Interviewer: The target is a Rieske (2Fe-2S) iron-sulfur domain protein from Betaproteobacteria: MEDKETCACAAQAPVNAHRRRIFKIAAVGLMAGMGLQGRSAQAMETVPEELRHATGDRLVEDDAEGEPTPLKLGDLRVGKPLLAFPFDVASKKVRSETRLNKIVLLRLPEAELDAESKAVSAGGVLAFSAICTHMGCDIKTWMSSEKVFACFCHGSKFRPLDHGSVAGGPAPRPLPVLPLKLEGDELVIAGPFATPPGFTAQA

The starting nanobody, numbered sequentially, is: QVQLQESGGGLVQAGGSLRLSCAVSGITVSDANSYWYRQAPGKQRELVAIIFPTGSAFYADSAKGRFTISRDNTKNTVYLQMDNLKPEDTAVYYCNALSGDKRYWGQGTQVTVSS

Designer: Every structure and binding effect here is computed, not measured.

Interviewer: The first candidate makes S56T and G100D. In the binder, CDR2's Ser56 grazes target Pro192, and CDR3's Gly100 grazes target Pro172 to Pro174. Is the prediction stronger, weaker or unchanged binding?

Designer: Predicted to be stronger, making this the running best. Thr56 brushes target Ala190 to Pro192, while Asp100 has no lasting contact. The pose shifts: binder Phe58 gains target Ala190, and Leu98 replaces Tyr35 and Phe52 against target His163. Neither change can take sole credit.

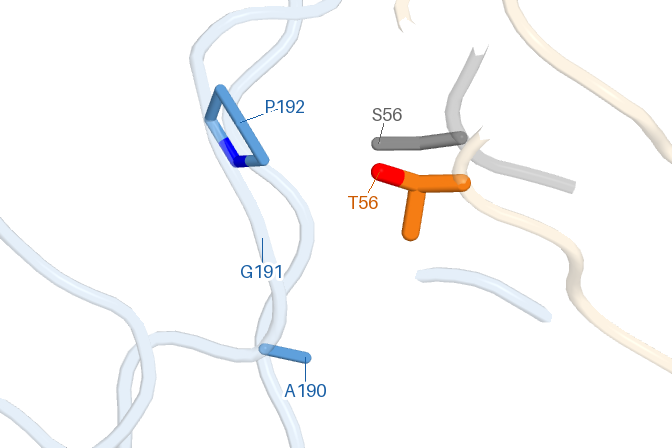
S56T beside target Ala190, Gly191 and Pro192, with the old side chain gray, the new orange and the target blue. Throughout, dashed lines are the polar contacts of just the one model drawn; the description keeps to bonds found in a majority of the models.

Interviewer: In CDR2, Tyr59 just reaches target Ala119. Where does Y59R land relative to the running best?

Designer: Below it in the predictions. Arg59 finds no steady partner, though so faint a lost contact hardly explains the drop.

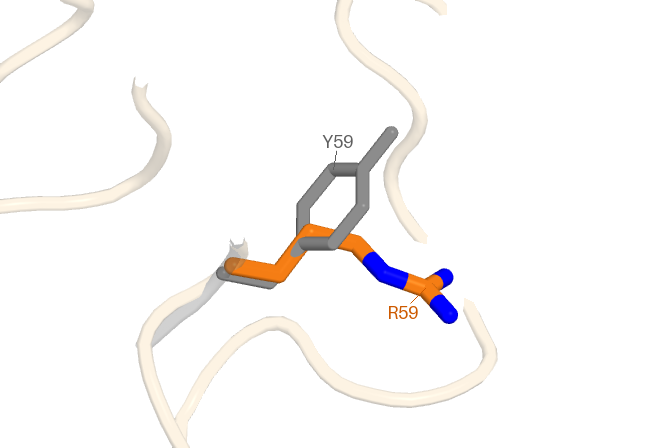
Y59R, with the old binder overlaid on the new pose.

Interviewer: Phe58 rests on target Val120, Pro179 and Ala190, and Leu98 on target His163. How is binding affected by F58L with L98F?

Designer: Very negatively, the prediction says, with no reliable docking. Shrinking one hydrophobic contact while enlarging another may spoil the fit.

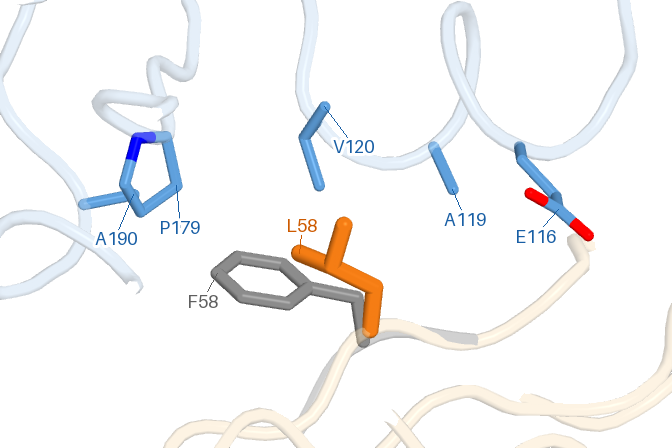
F58L overlaid on the earlier pose, near target Val120, Pro179 and Ala190.

Interviewer: Tyr35 and Ile50 both lie against target Glu116, and Phe58 keeps its patch. Is weaker binding predicted for Y35R, I50E and F58Y together?

Designer: Yes, it is predicted to be much weaker, and the placement is uncertain. Glu50 could repel target Glu116, but the three effects can't be separated.

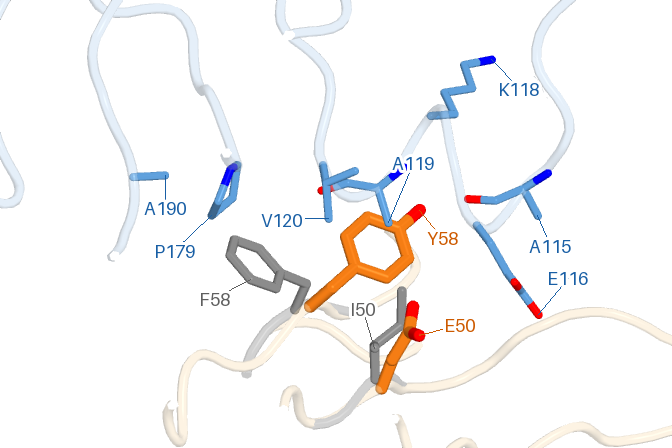
F58Y and I50E overlaid on the earlier pose, near target Glu116, Val120 and Pro179.

Interviewer: Besides Ile50 on target Glu116, Asp101 hydrogen-bonds to target His163 and touches Ser165 and Pro174. How would I50N with D101Y change the interaction?

Designer: It is predicted to weaken greatly, leaving no trustworthy pose. Losing isoleucine's packing or crowding in a ring at 101 could be responsible.

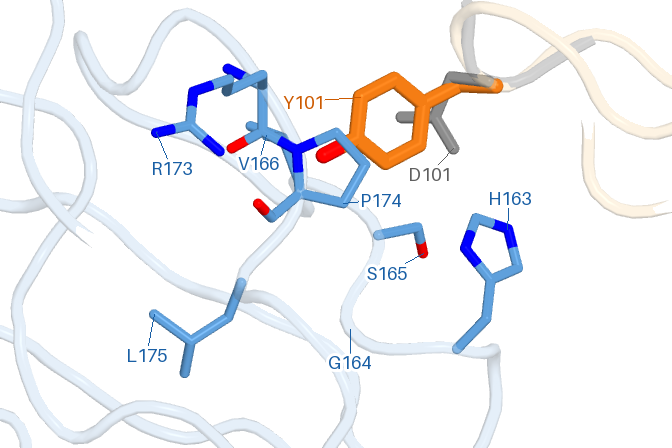
D101Y overlaid on the earlier pose, near target His163, Ser165 and Pro174.

Interviewer: Thr54 sits on target Pro192 and Ala194, with Phe58 and Asp101 as before. Do T54S, F58L and D101N make the binder less sticky?

Designer: No, about equally sticky as modelled, so they aren't kept. In a shifted pose, Ser54 adds a backbone hydrogen bond with target Ala194, Leu58 meets target Ala119 and Val120, and Asn101 bonds to target Val166's backbone. Ile50 leaves target Glu116, so gains and losses may cancel. Leucine at 58 is tolerable here, casting suspicion on the earlier L98F.

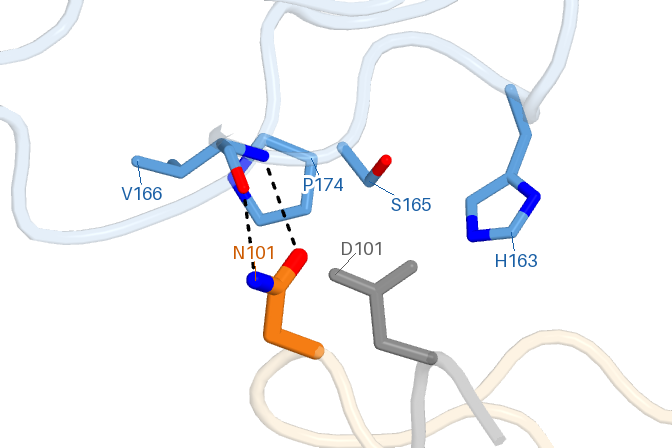
D101N near target His163, Ser165, Val166 and Pro174.

Interviewer: Phe52 contacts target Val120, Pro179 and Ala194, Ser99 has no steady partner, and Asp101 bonds to target His163. Which bin for F52L, S99L and D101N: stronger, weaker or unchanged?

Designer: Much stronger by prediction, and all three carry forward. Leu52 keeps target Pro179 and Ala194, Asn101 keeps only target Ser165, and Leu99 makes no lasting contact. Binder Tyr35 gains a hydrogen bond to target Glu116, and Phe58 reaches target Ala119. Perhaps the smaller leucine lets its neighbors settle.

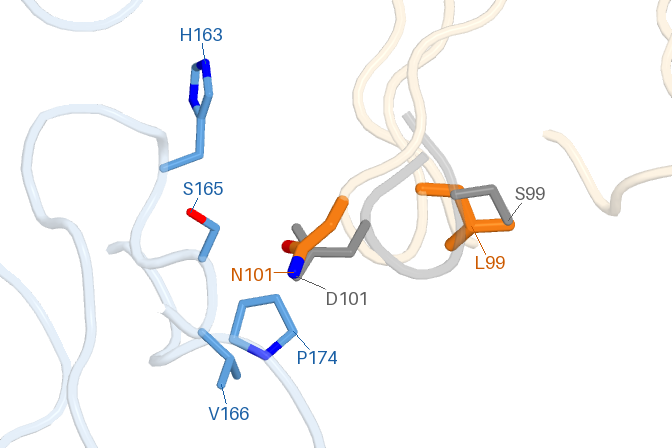
D101N and S99L near target His163, Ser165, Val166 and Pro174.

Interviewer: Thr56 skims target Ala190 to Pro192, and Leu98 leans on target His163. Where do T56E and L98Q land against the running best?

Designer: On par, as computed, and neither is kept. Glu56 lies against target Gly191 and Pro192, Gln98 retains target His163, and Tyr35's hydrogen bond moves from target Glu116 to His163. Both positions seem able to accept some polar side chains.

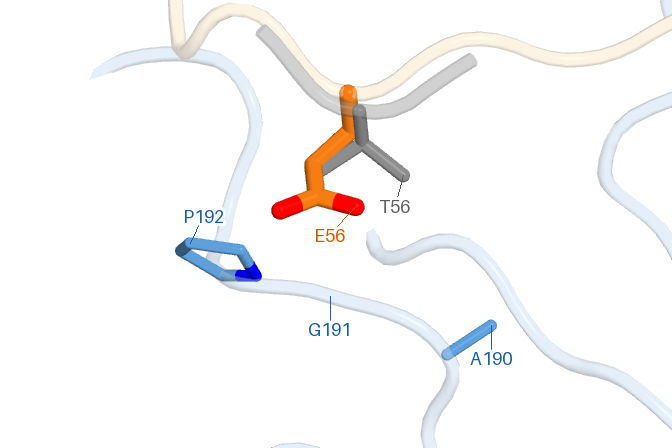
T56E beside target Ala190, Gly191 and Pro192.

Interviewer: CDR3's Arg103 forms a salt bridge with target Glu116, and Leu98 still meets target His163. What do L98M and R103Y do to binding?

Designer: They are predicted to harm it badly, and no convincing complex emerges. Tyrosine can't supply the positive charge, a likely cause, though methionine may contribute.

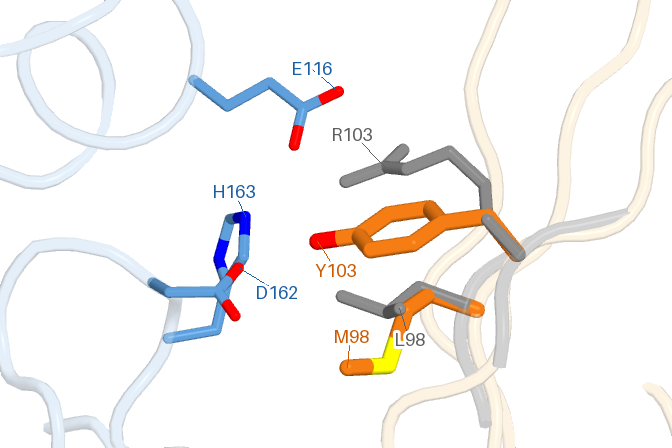
R103Y and L98M overlaid on the earlier pose, near target Glu116, Asp162 and His163.

Interviewer: T56D and R103Q alter that light contact near target Pro192 and the same salt bridge. Is poorer binding expected?

Designer: Yes, far poorer is expected, without a dependable pose. Both candidates lacking Arg103 fall sharply, suggesting its charge matters, although each carries a second change.

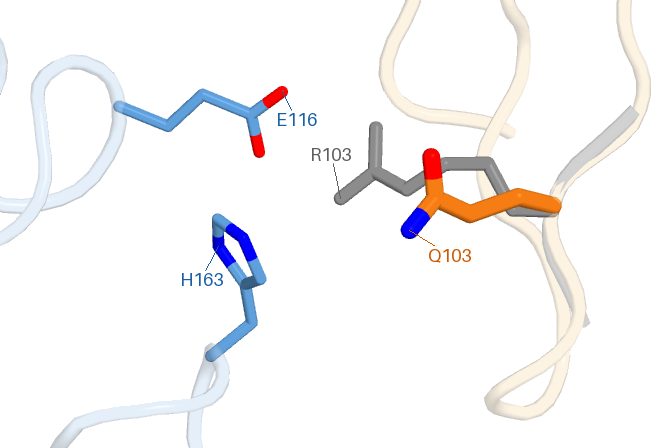
R103Q overlaid on the earlier pose, near target Glu116 and His163.

Interviewer: Thr54 still sits on target Pro192 and Ala194. How would T54S alone change the interaction?

Designer: It is predicted to strengthen it, giving a new running best. Ser54 keeps both contacts and adds a backbone-to-backbone hydrogen bond with target Ala194, while Pro53 gains target Thr195 and Asn101 bonds to target Val166. Dropping the methyl probably lets the loop approach more closely.

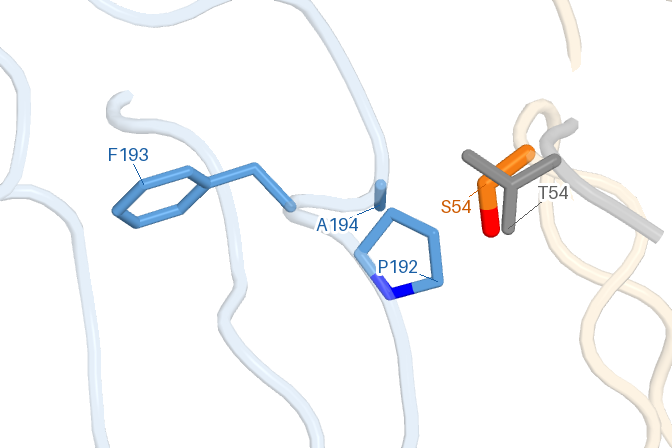
T54S beside target Pro192, Phe193 and Ala194.

Interviewer: In CDR1, Asn33 grazes target His163 and Ser34 has no steady contact. Phe58 covers target Ala119, Val120, Pro179 and Ala190. Is the binder less sticky with N33I, S34M and F58K?

Designer: Yes, far less in the prediction, and its position is unresolved. Lysine's charge probably suits that nonpolar patch poorly, though the CDR1 changes may also hurt.

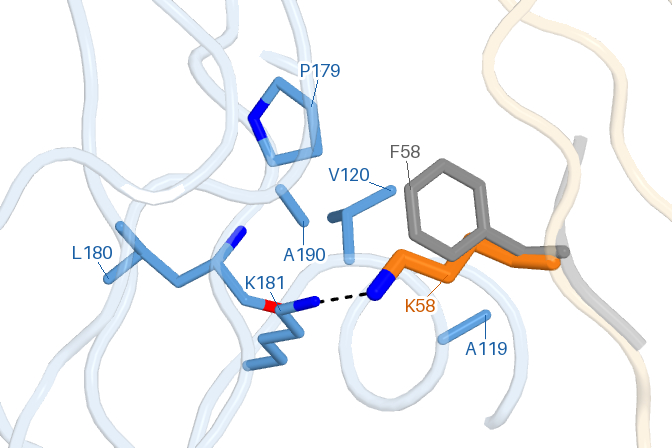
F58K near target Ala119, Val120, Pro179 and Ala190.

Interviewer: Tyr35 hydrogen-bonds to target Glu116, while Asn101 touches target Ser165 and bonds to Val166's backbone. Y35Q with N101Y: stronger, weaker or unchanged?

Designer: Predicted to be much weaker, with no credible docking. Removing Tyr35 and introducing Tyr101 have each accompanied a sharp drop before, so either could be to blame.

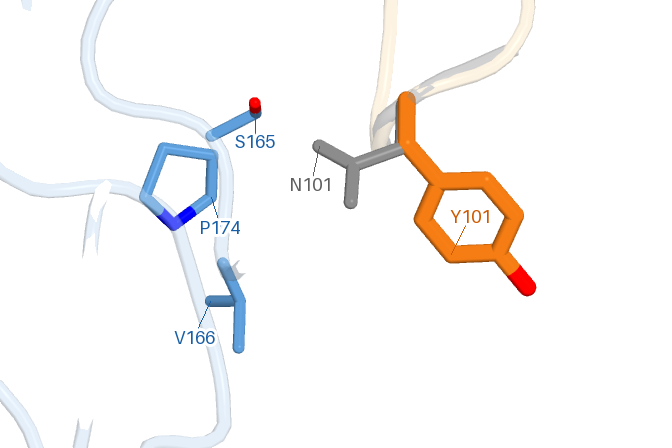
N101Y overlaid on the earlier pose, near target Ser165, Val166 and Pro174.

Interviewer: With Asn33 grazing target His163 and Phe58 on its nonpolar patch, where do N33F and F58V land?

Designer: Above the running best in the predictions, so both stay. Phe33 lies on target Val177 and Ala194, while Val58 keeps only target Ala119. Tyr35's hydrogen bond switches to target His163, and Asn101 loses its contacts. The new ring's hydrophobic packing may outweigh what is surrendered.

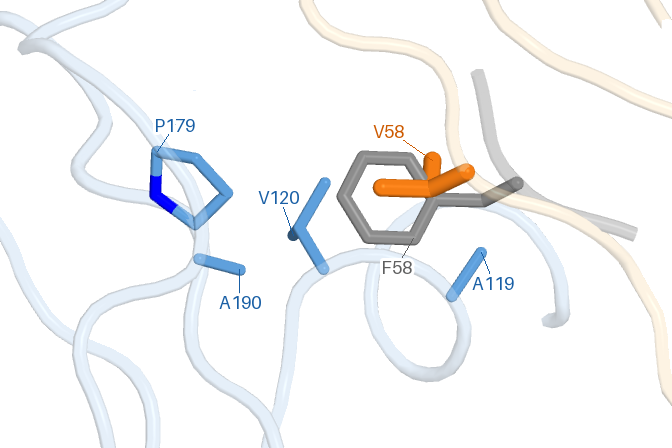
F58V near target Ala119, Val120, Pro179 and Ala190.

Interviewer: Ser54 touches target Pro192 and shares that backbone bond with Ala194. How does S54D affect binding?

Designer: Severely for the worse, as modelled, and the pose becomes unreliable. A carboxylate is probably costly to bury against nonpolar side chains and backbone carbonyls.

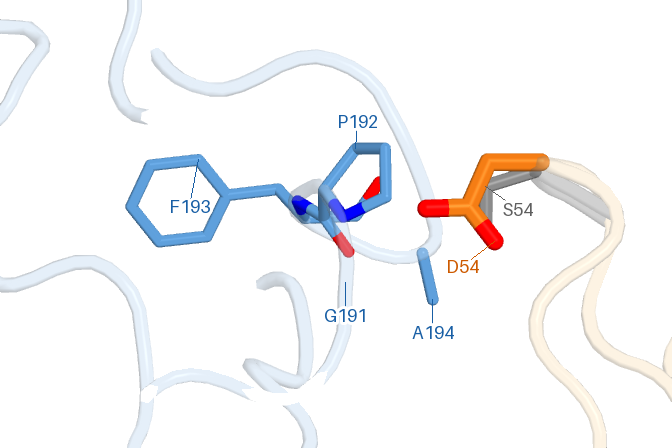
S54D overlaid on the earlier pose, near target Gly191 to Ala194.

Interviewer: Leu52 nestles against target Pro179 and Ala194. Is L52F expected to bind less well than the running best?

Designer: Yes, weaker binding is predicted. Phe52 adds target Val120, but Ser54 loses target Pro192 and Leu98 loses target His163. The larger ring seems to displace other contacts, which supports a role for F52L in the earlier gain.

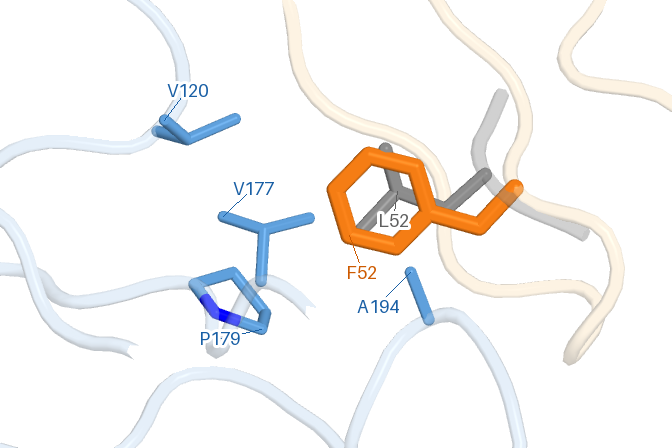
L52F near target Val120, Val177, Pro179 and Ala194.

Interviewer: Which design is best overall?

Designer: The one carrying N33F, F52L, T54S, S56T, F58V, S99L, G100D and D101N. It has a confidently modelled interface and is predicted to bind far better than the start: QVQLQESGGGLVQAGGSLRLSCAVSGITVSDAFSYWYRQAPGKQRELVAIILPSGTAVYADSAKGRFTISRDNTKNTVYLQMDNLKPEDTAVYYCNALLDNKRYWGQGTQVTVSS

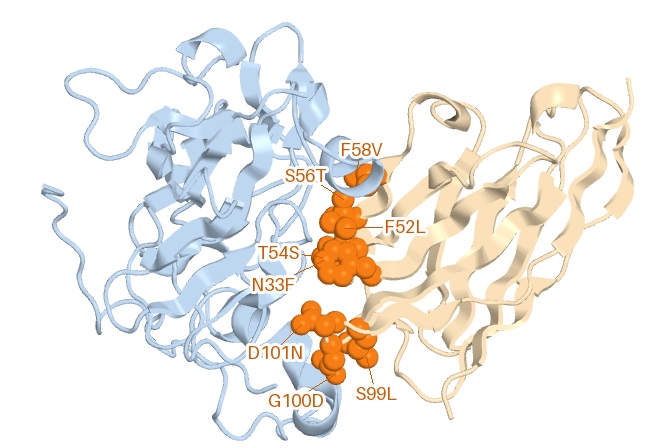
The final complex, with the target pale blue, the binder pale orange and changed side chains as orange spheres.

Interviewer: What does this target want from a binder?

Designer: The predictions favor hydrophobic cover for target Val177, Pro179 and Ala194, supplied by binder Phe33 and a leucine rather than a ring at 52. They favor small, neutral Ser54 beside Pro53, close to target Ala194's backbone, while valine suffices at 58 against target Ala119.

Around target Glu116, they favor keeping Arg103's salt bridge, framework Tyr37's hydrogen bond, and packing from Tyr35, Leu47 and Ile50. Target His163 takes a hydrogen bond from Tyr35 and contact from Leu98.

They disfavor aspartate at 54 and arginine at 59. Less certainly, since these changes come in combinations, they argue against lysine at 58, rings at 98 or 101, polar residues at 50, and replacing Tyr35 or Arg103.